# An antibody Fv against a DUF465 protein

The target is a DUF465 domain-containing protein from candidate bacterial phyla. Its binding site is a helical surface that mixes charged and hydrophobic side chains.

Target sequence: MADSEPLIERLAAENHEFRKLREEHRKYEEELATLNSRGFLSADQQWRVSELKKLKLIAKDRMEVIVRQARAGAHA

Starting antibody: VH: QVQLQQSGPRLVRPSQTLSLTCAISGDSVSNTNVAWSWIRQSPSRGLEWLGRTFYYGEWFNYYAVSVKSRITVNPDTSRNQFTLQLNSVTPEDTALYYCARALMISLPSPYLDYWGQGTLVTVSS VL: QSALTQPASVSGSPGQSITISCTGTSSDVLDGADVSWYQQHPDKAPKVLLYDNDYRPSGVSSRFSGSKSGNTASLTISGLQAEDQADYHCSSGLSHLTSVFGGGTKLTVL

Predicted starting complex, target first:
Amino acid sequence: MADSEPLIERLAAENHEFRKLREEHRKYEEELATLNSRGFLSADQQWRVSELKKLKLIAKDRMEVIVRQARAGAHA
Amino acid sequence: QVQLQQSGPRLVRPSQTLSLTCAISGDSVSNTNVAWSWIRQSPSRGLEWLGRTFYYGEWFNYYAVSVKSRITVNPDTSRNQFTLQLNSVTPEDTALYYCARALMISLPSPYLDYWGQGTLVTVSS
Amino acid sequence: QSALTQPASVSGSPGQSITISCTGTSSDVLDGADVSWYQQHPDKAPKVLLYDNDYRPSGVSSRFSGSKSGNTASLTISGLQAEDQADYHCSSGLSHLTSVFGGGTKLTVL
Repeated sequence: MADSEPLIERLAAENHEFRKLREEHRKYEEELATLNSRGFLSADQQWRVSELKKLKLIAKDRMEVIVRQARAGAHA
Repeated sequence: QVQLQQSGPRLVRPSQTLSLTCAISGDSVSNTNVAWSWIRQSPSRGLEWLGRTFYYGEWFNYYAVSVKSRITVNPDTSRNQFTLQLNSVTPEDTALYYCARALMISLPSPYLDYWGQGTLVTVSS
Repeated sequence: QSALTQPASVSGSPGQSITISCTGTSSDVLDGADVSWYQQHPDKAPKVLLYDNDYRPSGVSSRFSGSKSGNTASLTISGLQAEDQADYHCSSGLSHLTSVFGGGTKLTVL
């Protein structure tokens, strides 16, 4: 990921799916941080934490696929 | 190209279980980038999202509150299809049923890019 | 009733622009979620027009545009054509990865 920084900047500029994934990932991180700052979570909030962790992982993994596809296209 | 082909009975009696199948071509039901959804449409309620399933290391299911006590959406990887099972039906379950593929990019608000042809199911004595 | 409210019908003449609204029943219905829009001709399945509030998938005419402001999303159709006569549905996520549709809007082209 760090060695792909110029490609990531290009994808953020040119690829709607990649931009949306980054924005959603950022939103999930912010909500997680807010929930994790509490001393007590309700059952619904605990379920939301689990849900957000999954959504964040899915978004990250999809972004990695897009980066790998962009690298494969660039070497072809 | 992705195509969704629906099958199942068109008449179901009250209290029975409604079962529909959506066969997928051009994609895999275990594709980790998408979800598989059921939607129904009636004159009185319009389009009504019922539920979805998707694979990401394991299977996940999400259902509308209005039906979650009666609904199951099941993937079948060996046949590359997914099914809707709605228990204890009443005439209010009469509707045109659609299956659809959802892209997961916009969670929690995925959009539906491919739809099946629709199956009109009547629940009547 | 859905958590999303649409007008039951709208109409316009060829060449005009029309706007269809989609409003959450409470202020946080659309605040944390994005809206998609579907066109449905008679006896056909819906077809996605827009997602993420204003993004057009490949193959959708630029005459279709969208916006979201506060708790209201809008679909605008410019240069109205006879073939635009159809039902239009908005959709959004609710909590816990669930979805909802608006009640639908019938567009008549006069």

All structures and outcomes here are computed from models of the interface, not measured. Numbering runs sequentially along each chain. Antibody residues are marked heavy or light, and all others belong to the target.

## CDR-H2, CDR-H3 and CDR-L2

The first design makes the replacement heavy p.Phe60Asp, removing a ring that rests against target Lys54. It is predicted to strengthen binding greatly and becomes the current lead. The aspartate forms a salt bridge with Lys54, a plausible source of the gain in this setting. A hydrogen bond to Glu51 also passes from the light Leu97 backbone to light His96.

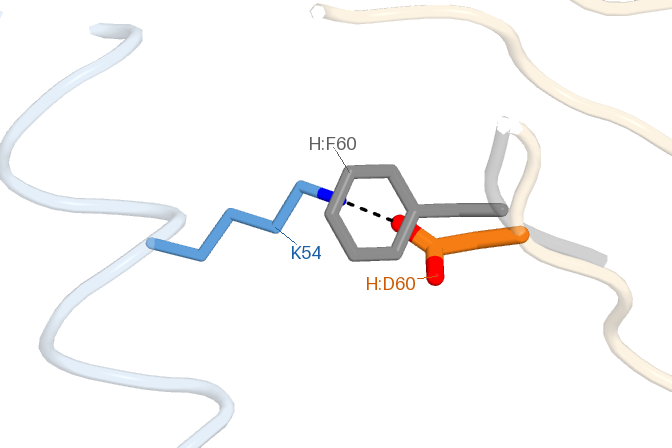
Heavy p.Phe60Asp beside Lys54, with the old side chain gray, the new one orange and the target blue. Dashes in these pictures mark polar contacts in a single prediction; the discussion ignores those that don't recur across predictions.

Next, heavy p.Leu107Tyr changes a CDR-H3 leucine that lies against Leu55 and Ile58. This is expected to hurt, so the leucine stays. The tyrosine keeps Leu55 and makes a backbone hydrogen bond to Tyr28 but loses Ile58, suggesting that leucine fits this aliphatic patch better.

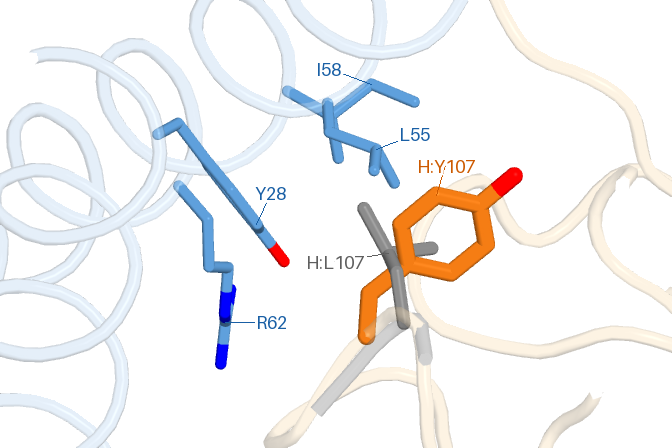
Heavy p.Leu107Tyr with target Tyr28, Leu55, Ile58 and Arg62.

In CDR-L2, light p.Tyr55Gln removes a ring that leans on His16. Predicted binding weakens, and the design is dropped. Glutamine still touches His16, but probably offers the histidine a poorer surface than a flat, rigid ring does.

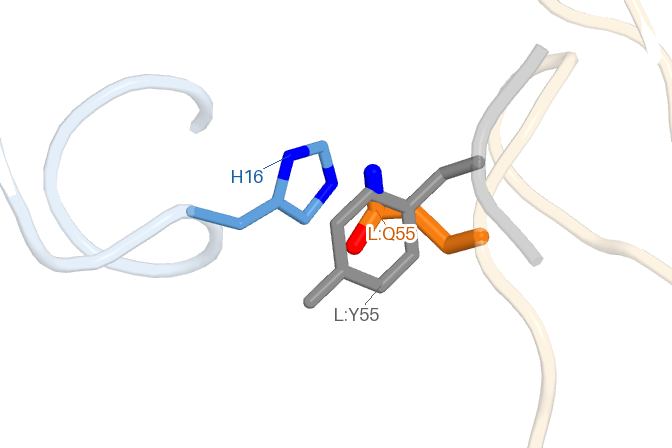
Light p.Tyr55Gln beside target His16.

## CDR-H1 and CDR-H3

Heavy p.Asn33Tyr enlarges a residue that only grazes Arg62. Binding is predicted to stay about the same, and the current lead stands. The tyrosine settles against Arg62, but the closer contact apparently adds little.

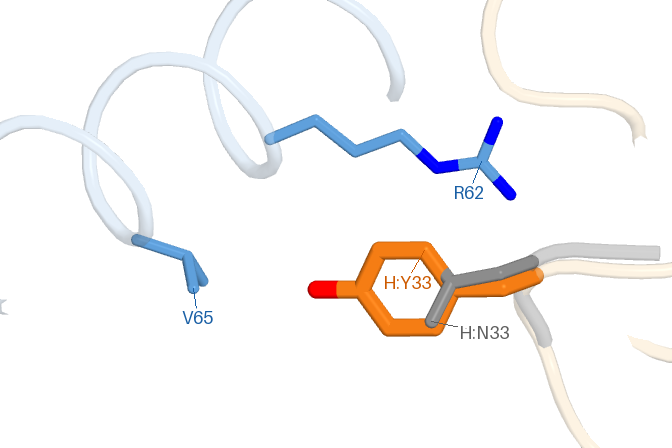
Heavy p.Asn33Tyr with target Arg62 and Val65.

Heavy p.Pro108Glu puts an acid in place of a proline touching Tyr28. The replacement is expected to help and is carried forward. Glutamate keeps Tyr28, reaches Leu55 and forms a salt bridge with Arg48, while heavy Leu107 gains contact with Ala59 and a backbone hydrogen bond to Glu24. Both charge pairing and a backbone freed from proline's ring may contribute.

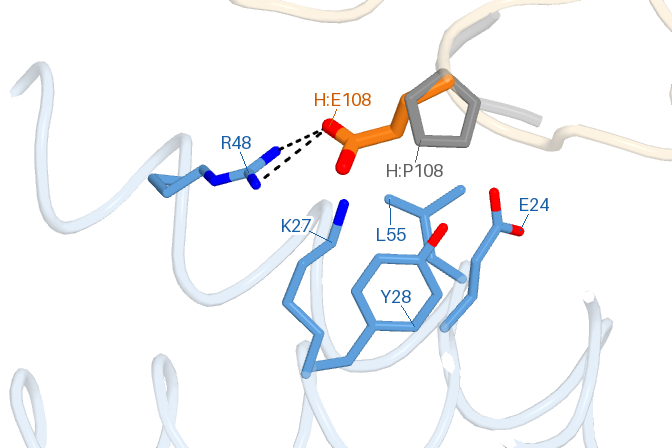
Heavy p.Pro108Glu among target Glu24, Lys27, Tyr28, Arg48 and Leu55.

## CDR-L2 and CDR-L3

Light p.Asp54Ser alters a residue with no lasting hold on the target. It is predicted to weaken binding and is set aside. Serine makes no consistent contact either, but heavy Glu108 loses Arg48 and Leu55 while gaining Glu24. The effect seems indirect, with no local contact to explain it.

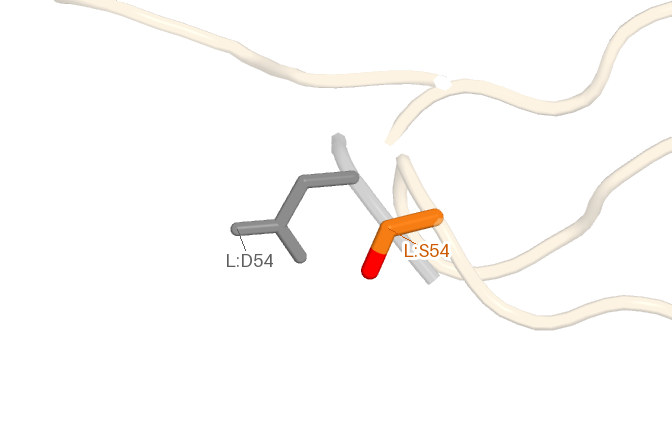
Light p.Asp54Ser, with no target residue near enough to draw.

Light p.His96Phe replaces a histidine that hydrogen bonds to Asp44 and Glu51 and rests on Trp47. Predicted binding falls sharply, so the histidine remains. Phenylalanine touches only Leu55, and heavy Glu108 again loses its bridge to Arg48. A ring without hydrogen-bonding groups probably suits these acidic neighbours poorly.

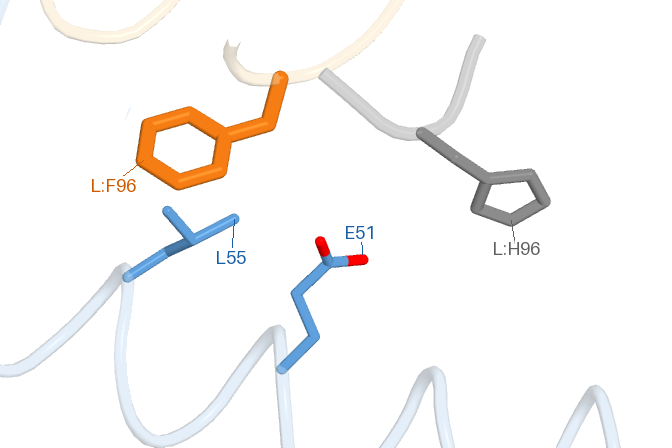
Light p.His96Phe near target Glu51 and Leu55, with the old binder laid onto the new pose.

## Across the heavy-chain loops and CDR-L2

One design combines heavy p.Tyr56Ile/p.Ile105His/p.Glu108Met. Beforehand, the tyrosine touches Ile58 and hydrogen bonds to Asp61, the isoleucine meets Glu17 and Lys20, and the glutamate pairs with Arg48. The combination is expected to hurt badly and is discarded. The Asp61 bond, Lys20 contact and Arg48 bridge disappear, although methionine lies along Glu24, Lys27 and Tyr28. Lost polar pairing is a likely cost, but no single replacement can be blamed.

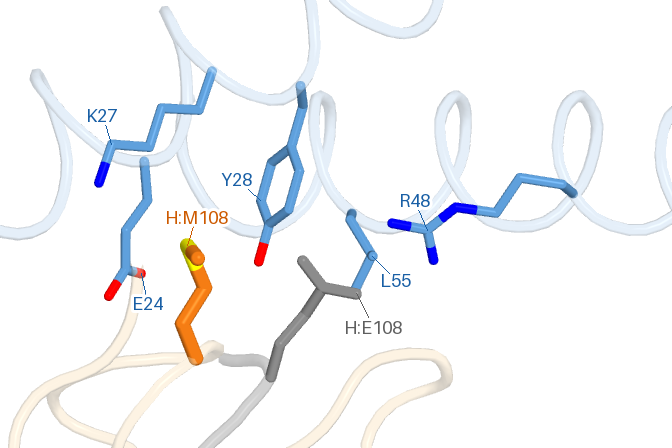
Heavy p.Glu108Met among target Glu24, Lys27, Tyr28, Arg48 and Leu55.

Heavy p.Thr32Phe/p.Asn33Leu/p.Met104Asp reworks the surroundings of Arg62, which the asparagine brushes and the threonine and methionine hold through backbone hydrogen bonds. Binding is predicted to weaken, leaving the current lead in place. Phenylalanine and leucine both cover Arg62 and Val65, but the aspartate hardly reaches Arg62, and heavy Leu107 and heavy Glu108 shed contacts. Loosening CDR-H3 may outweigh the extra CDR-H1 packing.

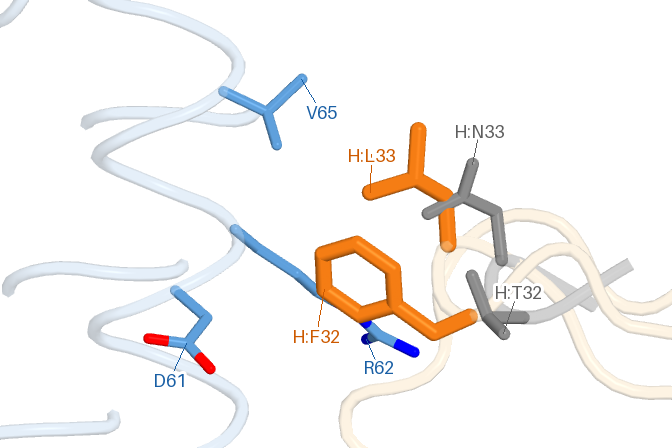
Heavy p.Thr32Phe/p.Asn33Leu with target Asp61, Arg62 and Val65.

The next design joins heavy p.Asp60Phe/p.Pro110Val with light p.Asp54Ser. Of the old residues, only heavy Asp60 steadily engages the target, through its Lys54 salt bridge. The set is predicted to strengthen binding and becomes the current lead. The restored phenylalanine lies against Lys54 and Ile58, heavy Glu58 reaches Lys54, and heavy Tyr62 hydrogen bonds to Glu51. Neither valine nor serine makes a lasting contact. Since this design reverses an earlier gain and includes a replacement expected to hurt alone, context probably matters, and the credit belongs to the whole set.

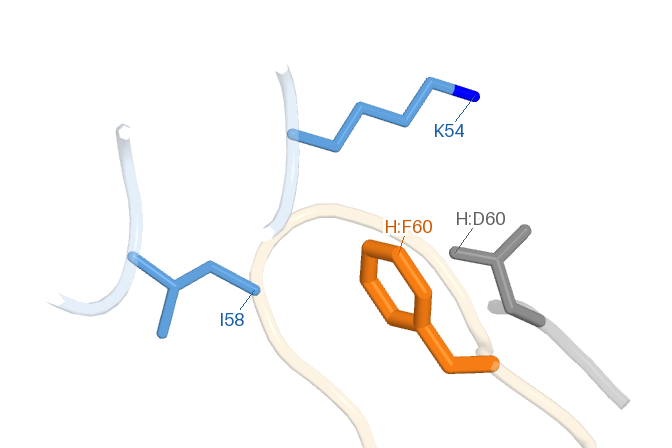
Heavy p.Asp60Phe with target Lys54 and Ile58.

## CDR-H3, CDR-L1 and their neighbours

Heavy p.Ser106Asp changes a serine that nestles against Lys20 and Leu21 and hydrogen bonds to Glu24. It is expected to hurt severely and is not kept. Aspartate retains the packing but loses the bond, and its negative charge sits beside Glu24, where repulsion is likely.

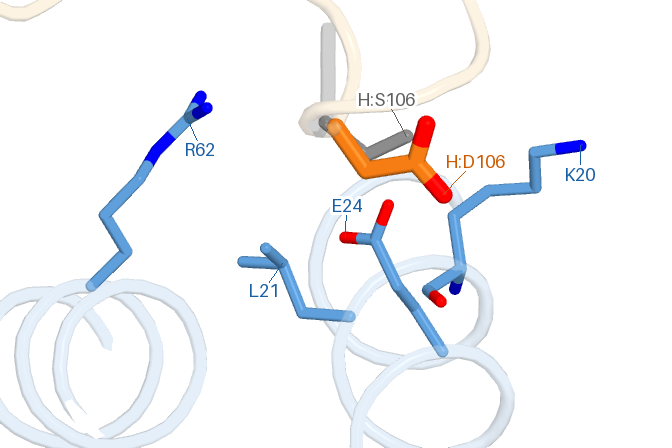
Heavy p.Ser106Asp with target Lys20, Leu21, Glu24 and Arg62.

Light p.Asp31Tyr swaps a CDR-L1 residue that has no regular partner on the target. Predicted binding is essentially unchanged, and the aspartate stays. Tyrosine finds no partner either, which may explain the indifference.

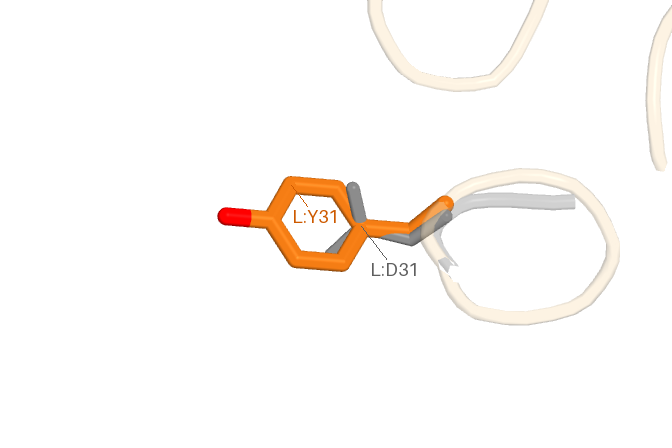
Light p.Asp31Tyr, with no target residue close enough to show.

Heavy p.Tyr56Phe comes together with light p.Asp34Pro/p.Asp52Glu. In the current lead, heavy Tyr56 hydrogen bonds to Asp61, light Asp34 pairs with Lys20, and light Asp52 bonds to His16. Much weaker binding is predicted, and the design is rejected. Phenylalanine keeps its packing without the Asp61 bond, and proline loses touch with the target, though glutamate holds His16 and takes over the Lys20 bridge. The missing hydroxyl or a loop constrained by proline could be responsible, but the effects cannot be separated.

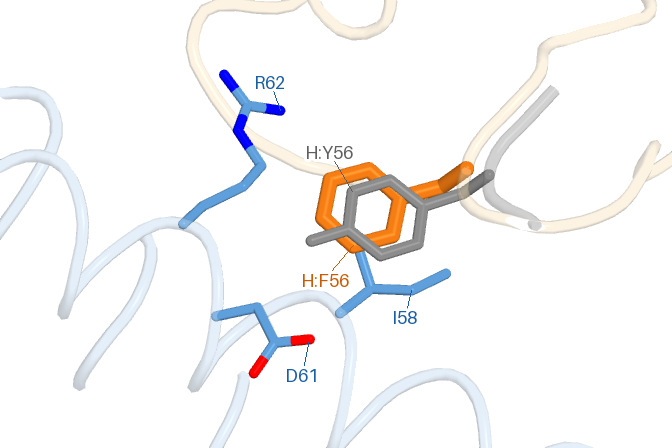
Heavy p.Tyr56Phe with target Ile58, Asp61 and Arg62.

Heavy p.Ser106Trp returns to the serine that bonds to Glu24. This replacement is predicted to weaken binding greatly, so serine is retained. Tryptophan spreads over His16, Lys20 and Leu21, while the bond from heavy Met104 to Arg62 and the bridge from heavy Glu108 to Lys27 vanish. Like aspartate, it forfeits the Glu24 hydrogen bond, suggesting that the position suits a small, neutral donor.

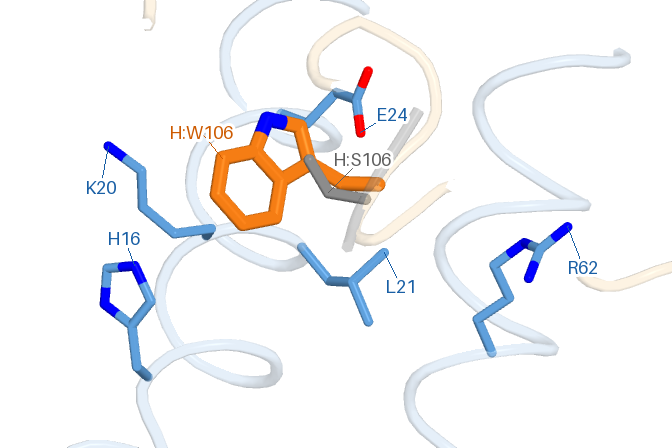
Heavy p.Ser106Trp among target His16, Lys20, Leu21, Glu24 and Arg62.

Heavy p.Glu108Tyr replaces a glutamate that now pairs with Lys27, hydrogen bonds to Tyr28 and contacts Glu24. The change is expected to hurt and is left behind. Tyrosine preserves the packing and a backbone bond to Glu24, but losing the salt bridge and the Tyr28 bond is the probable cost.

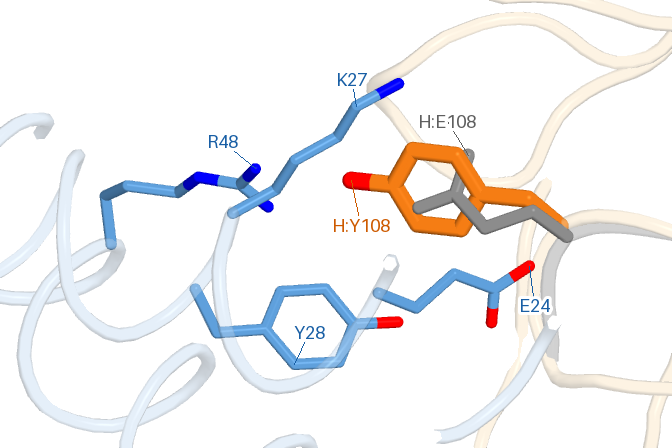
Heavy p.Glu108Tyr with target Glu24, Lys27, Tyr28 and Arg48.

Another design combines heavy p.Phe60Arg/p.Ser109Ile with light p.Asp34Ser. The old phenylalanine covers Lys54 and Ile58, the old serine skims Lys20 and Glu24, and the aspartate pairs with Lys20. Binding is predicted to weaken sharply, and the current lead stands. The variant cannot be placed reliably on the target, so its contacts are unknown. Adding a positive charge and removing a negative one near lysines could be unfavorable, but that is conjecture.

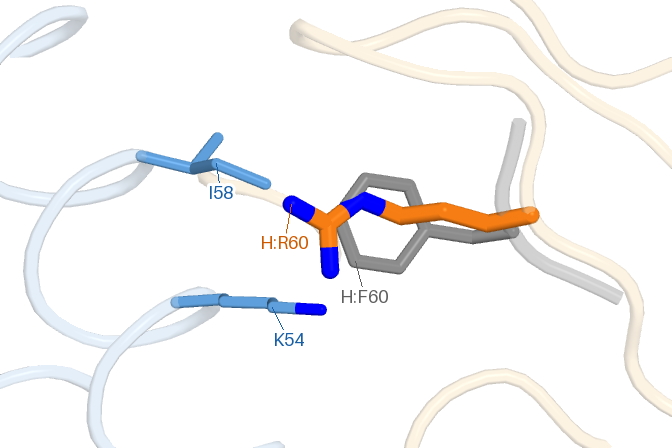
Heavy p.Phe60Arg near target Lys54 and Ile58, with the variant laid onto the earlier design's pose.

## The whole interface

The best design carries heavy p.Pro108Glu/p.Pro110Val and light p.Asp54Ser, with heavy Phe60 back as it began. It is predicted to bind far more strongly than the starting antibody, and its interface is modelled with confidence.

Final antibody: VH: QVQLQQSGPRLVRPSQTLSLTCAISGDSVSNTNVAWSWIRQSPSRGLEWLGRTFYYGEWFNYYAVSVKSRITVNPDTSRNQFTLQLNSVTPEDTALYYCARALMISLESVYLDYWGQGTLVTVSS VL: QSALTQPASVSGSPGQSITISCTGTSSDVLDGADVSWYQQHPDKAPKVLLYDNSYRPSGVSSRFSGSKSGNTASLTISGLQAEDQADYHCSSGLSHLTSVFGGGTKLTVL

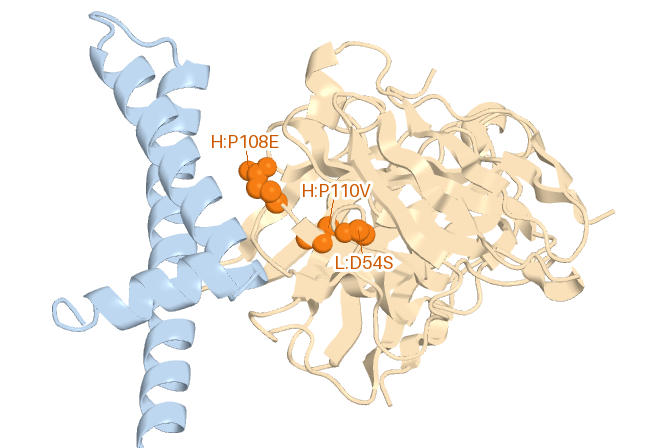
The final complex, with the target pale blue, the binder pale orange and side chains that differ from the start as orange spheres.

The predictions favor a CDR-H3 with a small hydrogen-bond donor at heavy 106 facing Glu24, an aliphatic side chain at heavy 107 against Leu55 and Ile58, and glutamate at heavy 108 within reach of Lys27 or Arg48. They also favor an aromatic ring at light 55 against His16 and a hydrogen-bonding histidine at light 96.

Heavy Tyr56 bonded to Asp61, light Asp34 paired with Lys20 and light Asp52 bonded to His16 look worth keeping, although the evidence comes only from combined replacements. Lys54 is met by an acid in either of two favored arrangements: heavy Asp60, or heavy Glu58 with heavy Phe60 packed alongside.

The predictions argue against negative charge or bulk at heavy 106, tyrosine at heavy 107 or 108, and trading polar partners for hydrophobic contact alone. Even replacements that do not touch the target need judging in the sequence that will carry them.